User: The target is a Clostridium nucleotidyltransferase: MKLEEKLGIKKELLIQIQKTFSKFKNVDRAVVFGSRARGDYKYNSDIDIAILGDDITSRDFNSICDGLNQLNTAFTFDTLNMKNISKTGLKDNIEREGIVIYDAGES

The starting design is a 90-residue minibinder: SLLARAQAAAENLKRLFKEGGVDGEPARELQEKIEDFLNTLTPEAARHLVKAAKKFMRKVDDGEIELTPEQKKALDEFIEAGHKYVEASN

Predicted starting complex, target first:
Amino acid sequence: MKLEEKLGIKKELLIQIQKTFSKFKNVDRAVVFGSRARGDYKYNSDIDIAILGDDITSRDFNSICDGLNQLNTAFTFDTLNMKNISKTGLKDNIEREGIVIYDAGES
Amino acid sequence: SLLARAQAAAENLKRLFKEGGVDGEPARELQEKIEDFLNTLTPEAARHLVKAAKKFMRKVDDGEIELTPEQKKALDEFIEAGHKYVEASN
């Protein structure tokens, strides 16, 4: 199954999401979690993304969120910096169910 | 058509919010985007309106804003119709 089909989004949108992350050198990986990772999403479910990288600044994080929000789509994004998640259960779920959509080492 | 459905849903939302006196800064921001969409009927205006409507719905769900069941239904129906229109257009 293609990655975009598993996530329930168009390939063109997935490419735009990946391009957004590629603009930020300190983003090592991004993973989709939540309903789109589990496959139980609805037509308008948010796209939940956790980003990973040791040196992601608050400025970078805000710029990433702005870049995603400017994409030509009706979908909304809930973006988290993995480093800043305080709920242990949420971290464990992301690690267990997360689907890698961007990896700076593979580009 | 998807545009016609989104337009009708936006017109119904506008009417119910006006009749119910929905006010405040979030409501004014939403109403401005409703007017922009209804005056242009473009996917870009629809996209901005859908995103504003989703943000407004979160405030309703969080208890910050109260809507009647009819108003909430109109908001939900617009979000669905608008989302479908925008995604079919990109």

Where do they meet?

Reply: The site is mostly loop, centered on target K10, Y43 to D46, and N69 to T76. From binder helix 3, R47, K51 and K54 lie along the last of these stretches, while R58 pairs with target D46. Binder helix 4 places E80 against target Y43, and H83, V86 and E87 around target A74, with the binder's N90 just beyond. All structures and binding outcomes here come from computation, not from experiments.

User: What do E87Y and N90D do to the binder?

Reply: The pair is computed to be highly unfavorable. Binder E87 hydrogen-bonds to target K10, T73 and the A74 backbone, and N90 to the target's N72 backbone. The variant has no reliable placement, so its contacts are unknown, but tyrosine may be too bulky for this polar network.

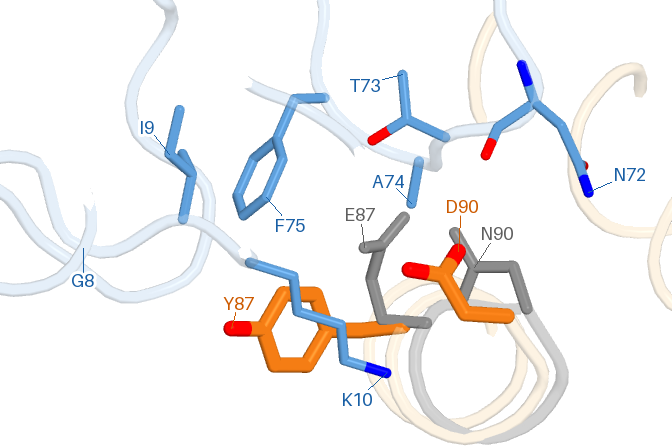
E87Y and N90D are shown near target K10 and N72 to F75, with old side chains gray, new ones orange and target residues blue. In every panel, a dashed line is a polar contact in that particular model; some don't hold up in repeat predictions, and the text doesn't count them.

User: What about E87D with N90H?

Reply: This variant is expected to be a much weaker binder, and its position on the target is uncertain. Aspartate keeps the charge of E87 but is one carbon shorter, so it may fall short of target T73 and A74. The histidine could also be responsible.

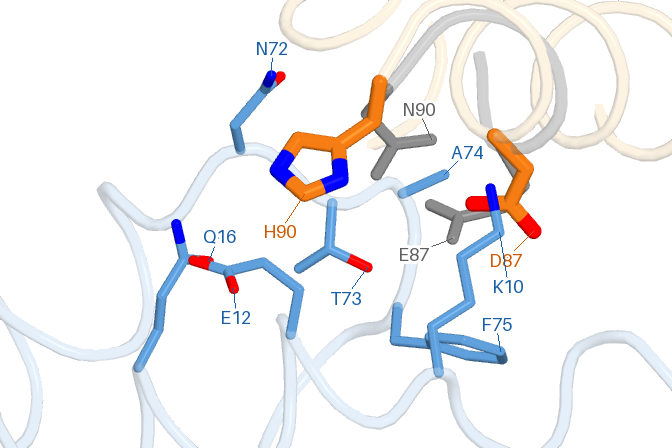
E87D and N90H appear beside target K10 and N72 to F75.

User: How do I79A and V86L fare?

Reply: They are computed to be very unfavorable. Binder I79 only grazes target Y43 and N44, while V86 rests against target A74. Leucine might crowd that contact, or alanine might loosen the binder's own packing, but no dependable arrangement emerges to distinguish these ideas.

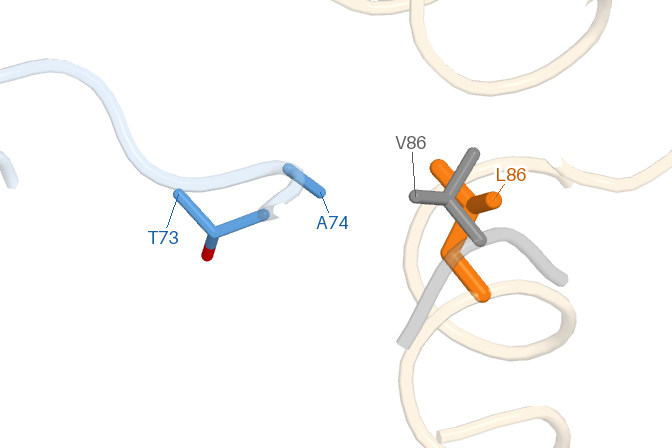
V86L is drawn with target T73 and A74.

User: And R47Y with K54Q, on helix 3?

Reply: A far weaker binder is expected. In the parent sequence, still the starting design, R47 lies against target N72 and T73, and K54 hydrogen-bonds to the target's A74 backbone. The new contacts are unresolved, though losing two positive charges plausibly matters beside a loop offering backbone carbonyls.

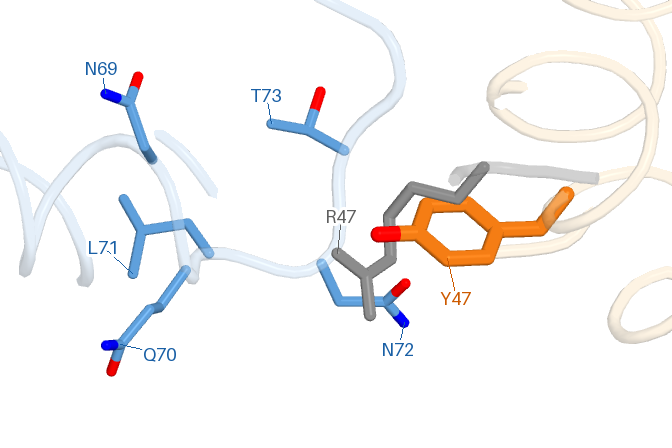
R47Y is shown alongside target N69 to T73.

User: What happens with R58K and E80W?

Reply: Together they are computed to be favorable, and both enter the parent sequence. Binder K58 keeps the salt bridge to target D46. W80, like the glutamate, packs against target Y43 and hydrogen-bonds to it through the binder backbone. An aromatic ring may offer that tyrosine a better surface, although neither substitution is tested alone.

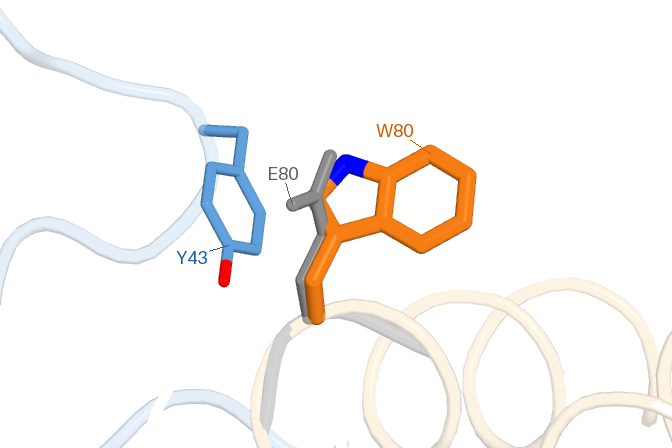
E80W is drawn next to target Y43.

User: From that parent sequence, what do E25P and R47L do?

Reply: The result is expected to be a much weaker binder. Position 25, in binder helix 2, has no lasting target contact either way, though proline could disturb the helix. In this parent sequence R47 also hydrogen-bonds to the target's L71 backbone, which a leucine side chain cannot do. L47 leaves target N72 and T73 for A74, and binder K51 loses its contacts with target T73 and T76.

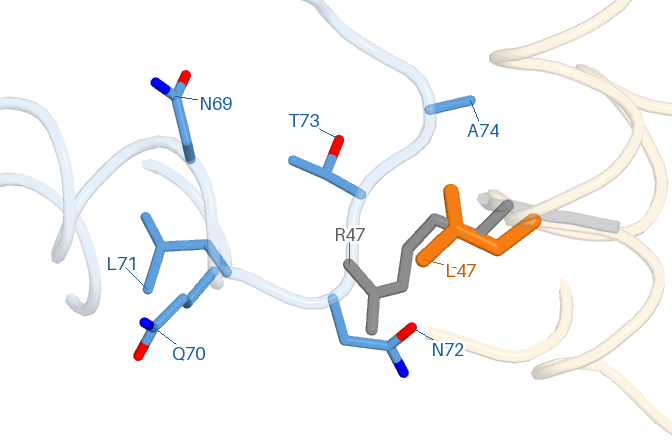
R47L appears with target N69 to A74.

User: How about V86P and N90Y?

Reply: This trial is computed to be strongly unfavorable. In the parent sequence, V86 touches target T73 and A74, while N90 hydrogen-bonds to target K10 and the N72 backbone. The variant cannot be placed with confidence. Proline may distort the end of helix 4, and tyrosine may not reproduce the bonds of a compact amide.

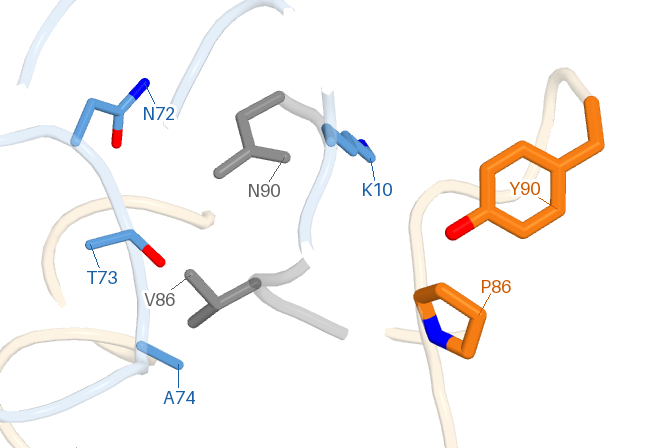
V86P and N90Y are overlaid on the parent sequence's pose, near target K10 and N72 to A74.

User: What comes of K54T with E87D?

Reply: That design is expected to be a far weaker binder. T54 loses the bond to the target's A74 backbone. D87 keeps its backbone bond to target K10 and adds a salt bridge there, but gives up target T73, A74 and F75. Binder V50 and K51 now touch target A74, and K51 leaves target T76. The new contacts apparently cannot replace those of the longer side chains.

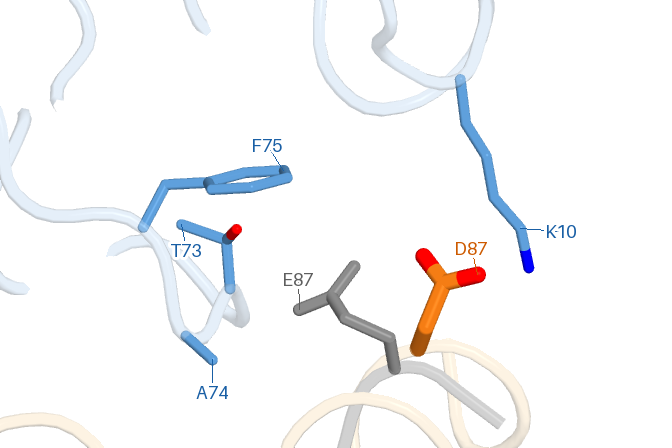
E87D is shown among target K10, T73, A74 and F75.

User: And R47T with E87W?

Reply: These substitutions are computed to be very unfavorable. Binder R47 and E87 hold the target's L71 to F75 loop from separate helices. No trustworthy complex is predicted, but threonine probably lacks the reach of arginine, and tryptophan cannot accept hydrogen bonds as a carboxylate does.

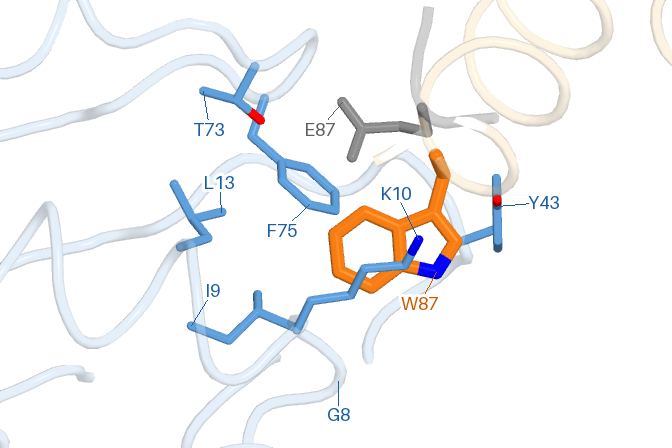
E87W is drawn with target residues including K10, Y43, T73 and F75.

User: What if R47T comes with K54G instead?

Reply: The variant is expected to be a weaker binder. T47 merely brushes target T73, without arginine's contacts to target L71 and N72. G54 has no side chain to reach target A74, and binder K51 slips off target T76. The penalty is smaller than in the previous trial, suggesting that, alongside R47T, E87W costs more than K54G.

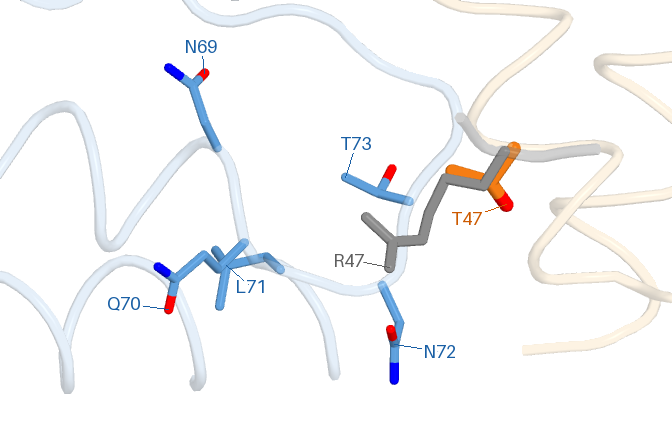
R47T appears beside target N69 to T73.

User: What is the effect of K51Q and K54A?

Reply: It is computed to be highly unfavorable. Binder K51 donates hydrogen bonds to the target backbone at N69 and T73 and lies against T76, while K54 bonds to target A74. The variant's docking is uncertain, but removing both amines probably leaves helix 3 poorly attached.

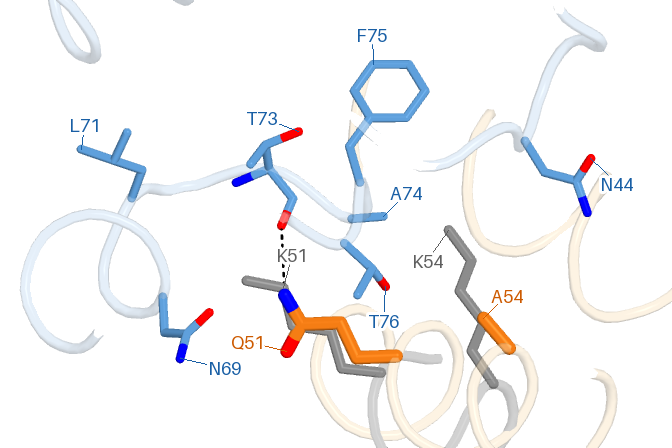
K51Q and K54A are shown with target N44, N69, L71 and T73 to T76.

User: How does R47E with K51N compare?

Reply: It is expected to be a much weaker binder than the parent sequence. Both original residues donate hydrogen bonds to the target backbone, at L71 for R47 and at N69 and T73 for K51. Glutamate may repel those carbonyls and asparagine may be too short, though their actual contacts are undetermined.

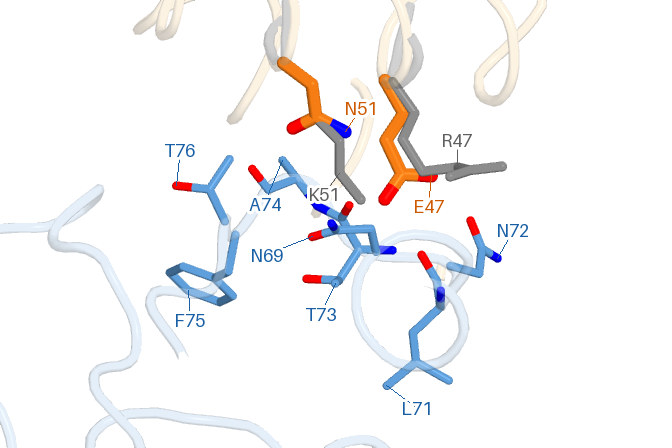
R47E and K51N are superimposed on the parent sequence's pose, beside target N69 and L71 to T76.

User: What about H83V and E87W?

Reply: This combination is computed to be strongly unfavorable, with no reliable binding geometry. Binder H83 spans two target loops, touching Y43 and N44 in one and A74 and F75 in the other. Valine may be too small for that role, but E87W also removes the carboxylate, so the histidine's own importance stays unclear.

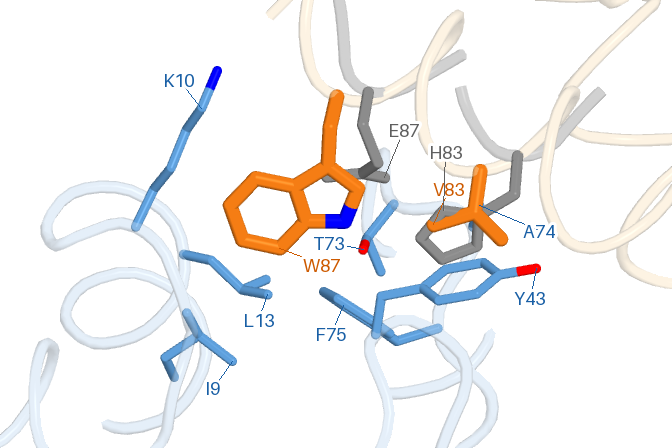
H83V and E87W appear near target K10, Y43 and T73 to F75.

User: And R47K with K58E?

Reply: The pair is computed to be unfavorable. K47 still lies against target N72 and T73 but loses the bond to target L71. E58 gives up the salt bridge to target D46, which presumably repels it. Binder K51 also trades packing on target T76 for A74, while binder E87 stops packing against that alanine.

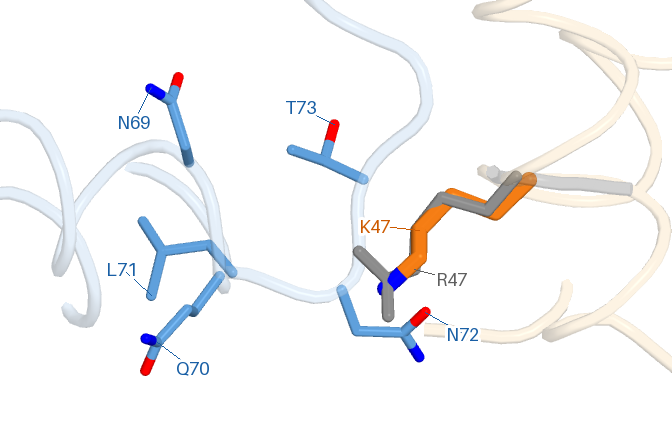
R47K is drawn alongside target N69 to T73.

User: What do R47V and E87F give?

Reply: They give what is expected to be a far weaker binder. Neither new side chain can make the hydrogen bonds that R47 forms with target L71, or E87 with target T73 and A74. The predictions settle on no clear arrangement, but hydrophobic surface seems a poor substitute here.

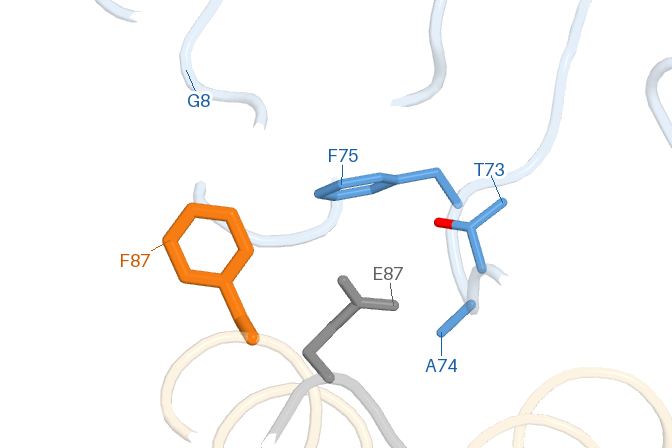
E87F is shown with target G8, T73, A74 and F75.

User: How do R47W and N90D turn out?

Reply: They are computed to be very unfavorable. Binder R47 and N90 both contact target N72, and their replacements cannot be reliably located. Tryptophan may fit the loop poorly, while aspartate lacks the amide hydrogen that asparagine probably donates to the target's N72 backbone.

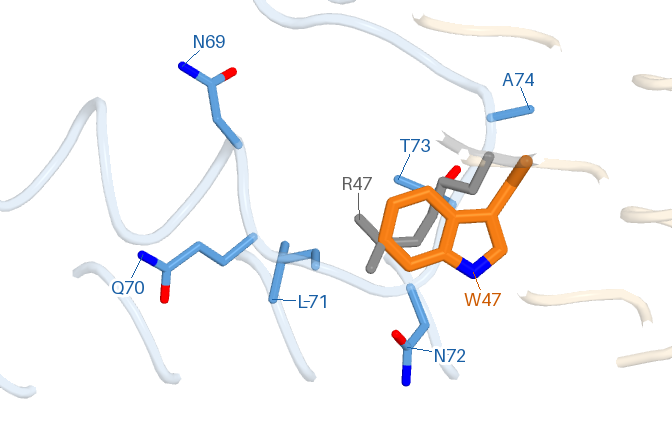
R47W appears next to target N69 to A74.

User: What about E87H with N90R?

Reply: This design is expected to be a much weaker binder. E87 and N90 both hydrogen-bond to target K10, so removing an acid and adding arginine may create repulsion near that lysine. With the variant's placement in doubt, this remains an inference.

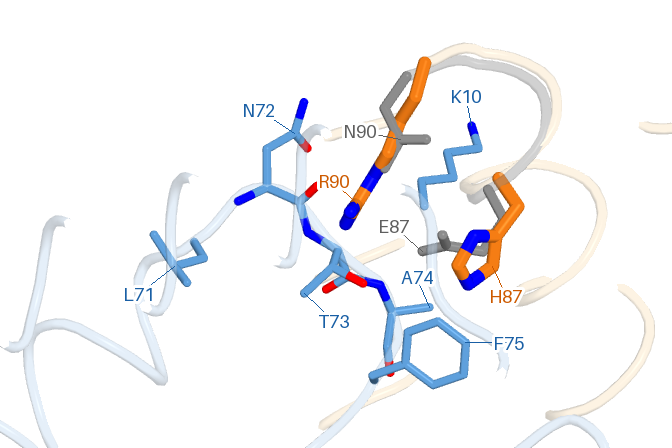
E87H and N90R are laid onto the parent sequence's pose, with target K10 and L71 to F75.

User: What happens with I79L and W80Y?

Reply: The variant is expected to be a much stronger binder, and it becomes the parent sequence. L79 only skims target Y43, where isoleucine skims both Y43 and N44. Y80 keeps tryptophan's packing and backbone hydrogen bond with target Y43. Elsewhere, binder K54 gains a salt bridge to target D46. The smaller ring may let the binder seat better, but the leucine could contribute too.

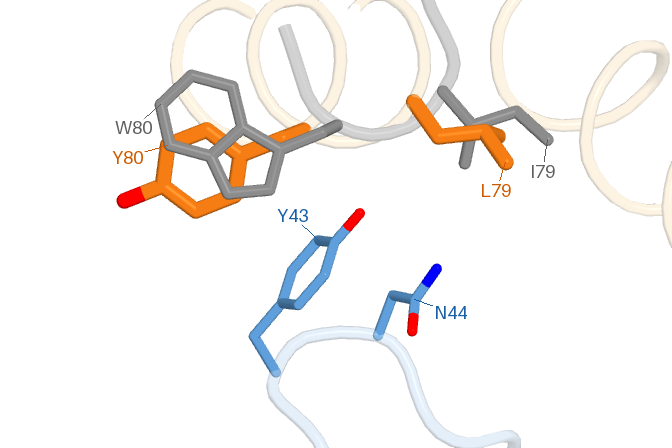
I79L and W80Y are drawn with target Y43 and N44.

User: Which design is best overall?

Reply: The one carrying R58K, I79L and E80Y, which has a confidently predicted interface and is expected to be a far stronger binder than the start.

Its sequence is: SLLARAQAAAENLKRLFKEGGVDGEPARELQEKIEDFLNTLTPEAARHLVKAAKKFMKKVDDGEIELTPEQKKALDEFLYAGHKYVEASN

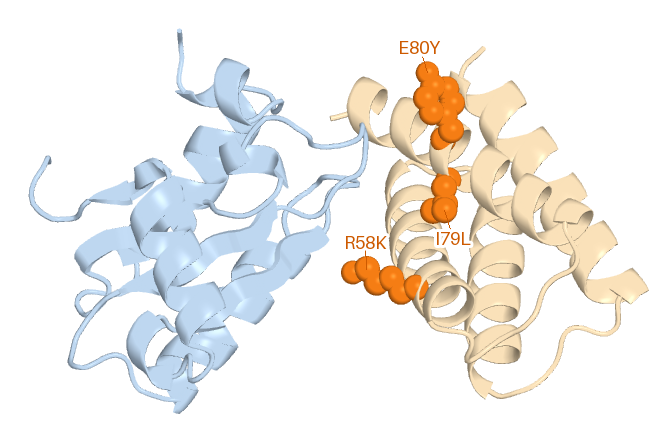
The whole complex is shown with the target pale blue, the binder pale orange and side chains that differ from the start as orange spheres.

User: What does this target want from a binder?

Reply: On binder helix 3, the predictions favor long, positive side chains: R47 against target N72 and T73, K51 reaching the target's N69 backbone and T76, and K54 and K58 pairing with target D46. In the best design, K54 also hydrogen-bonds to target T76 and the N44 backbone.

On binder helix 4, they favor an aromatic residue at 80 against target Y43, best as tyrosine with leucine at 79. H83 bridges the target loops, compact V86 rests on target T73 and A74, and E87 and the terminal N90 supply hydrogen bonds to target K10 and N72 to A74.

Because the substitutions come in pairs, these individual preferences are inferred. The predictions argue against shortening or neutralizing the basic side chains, reversing their charge, introducing helical prolines, or replacing N90 or E87, even with aspartate. They favor polar side chains long enough to reach the target's loop backbone, with aromatic bulk placed against its Y43.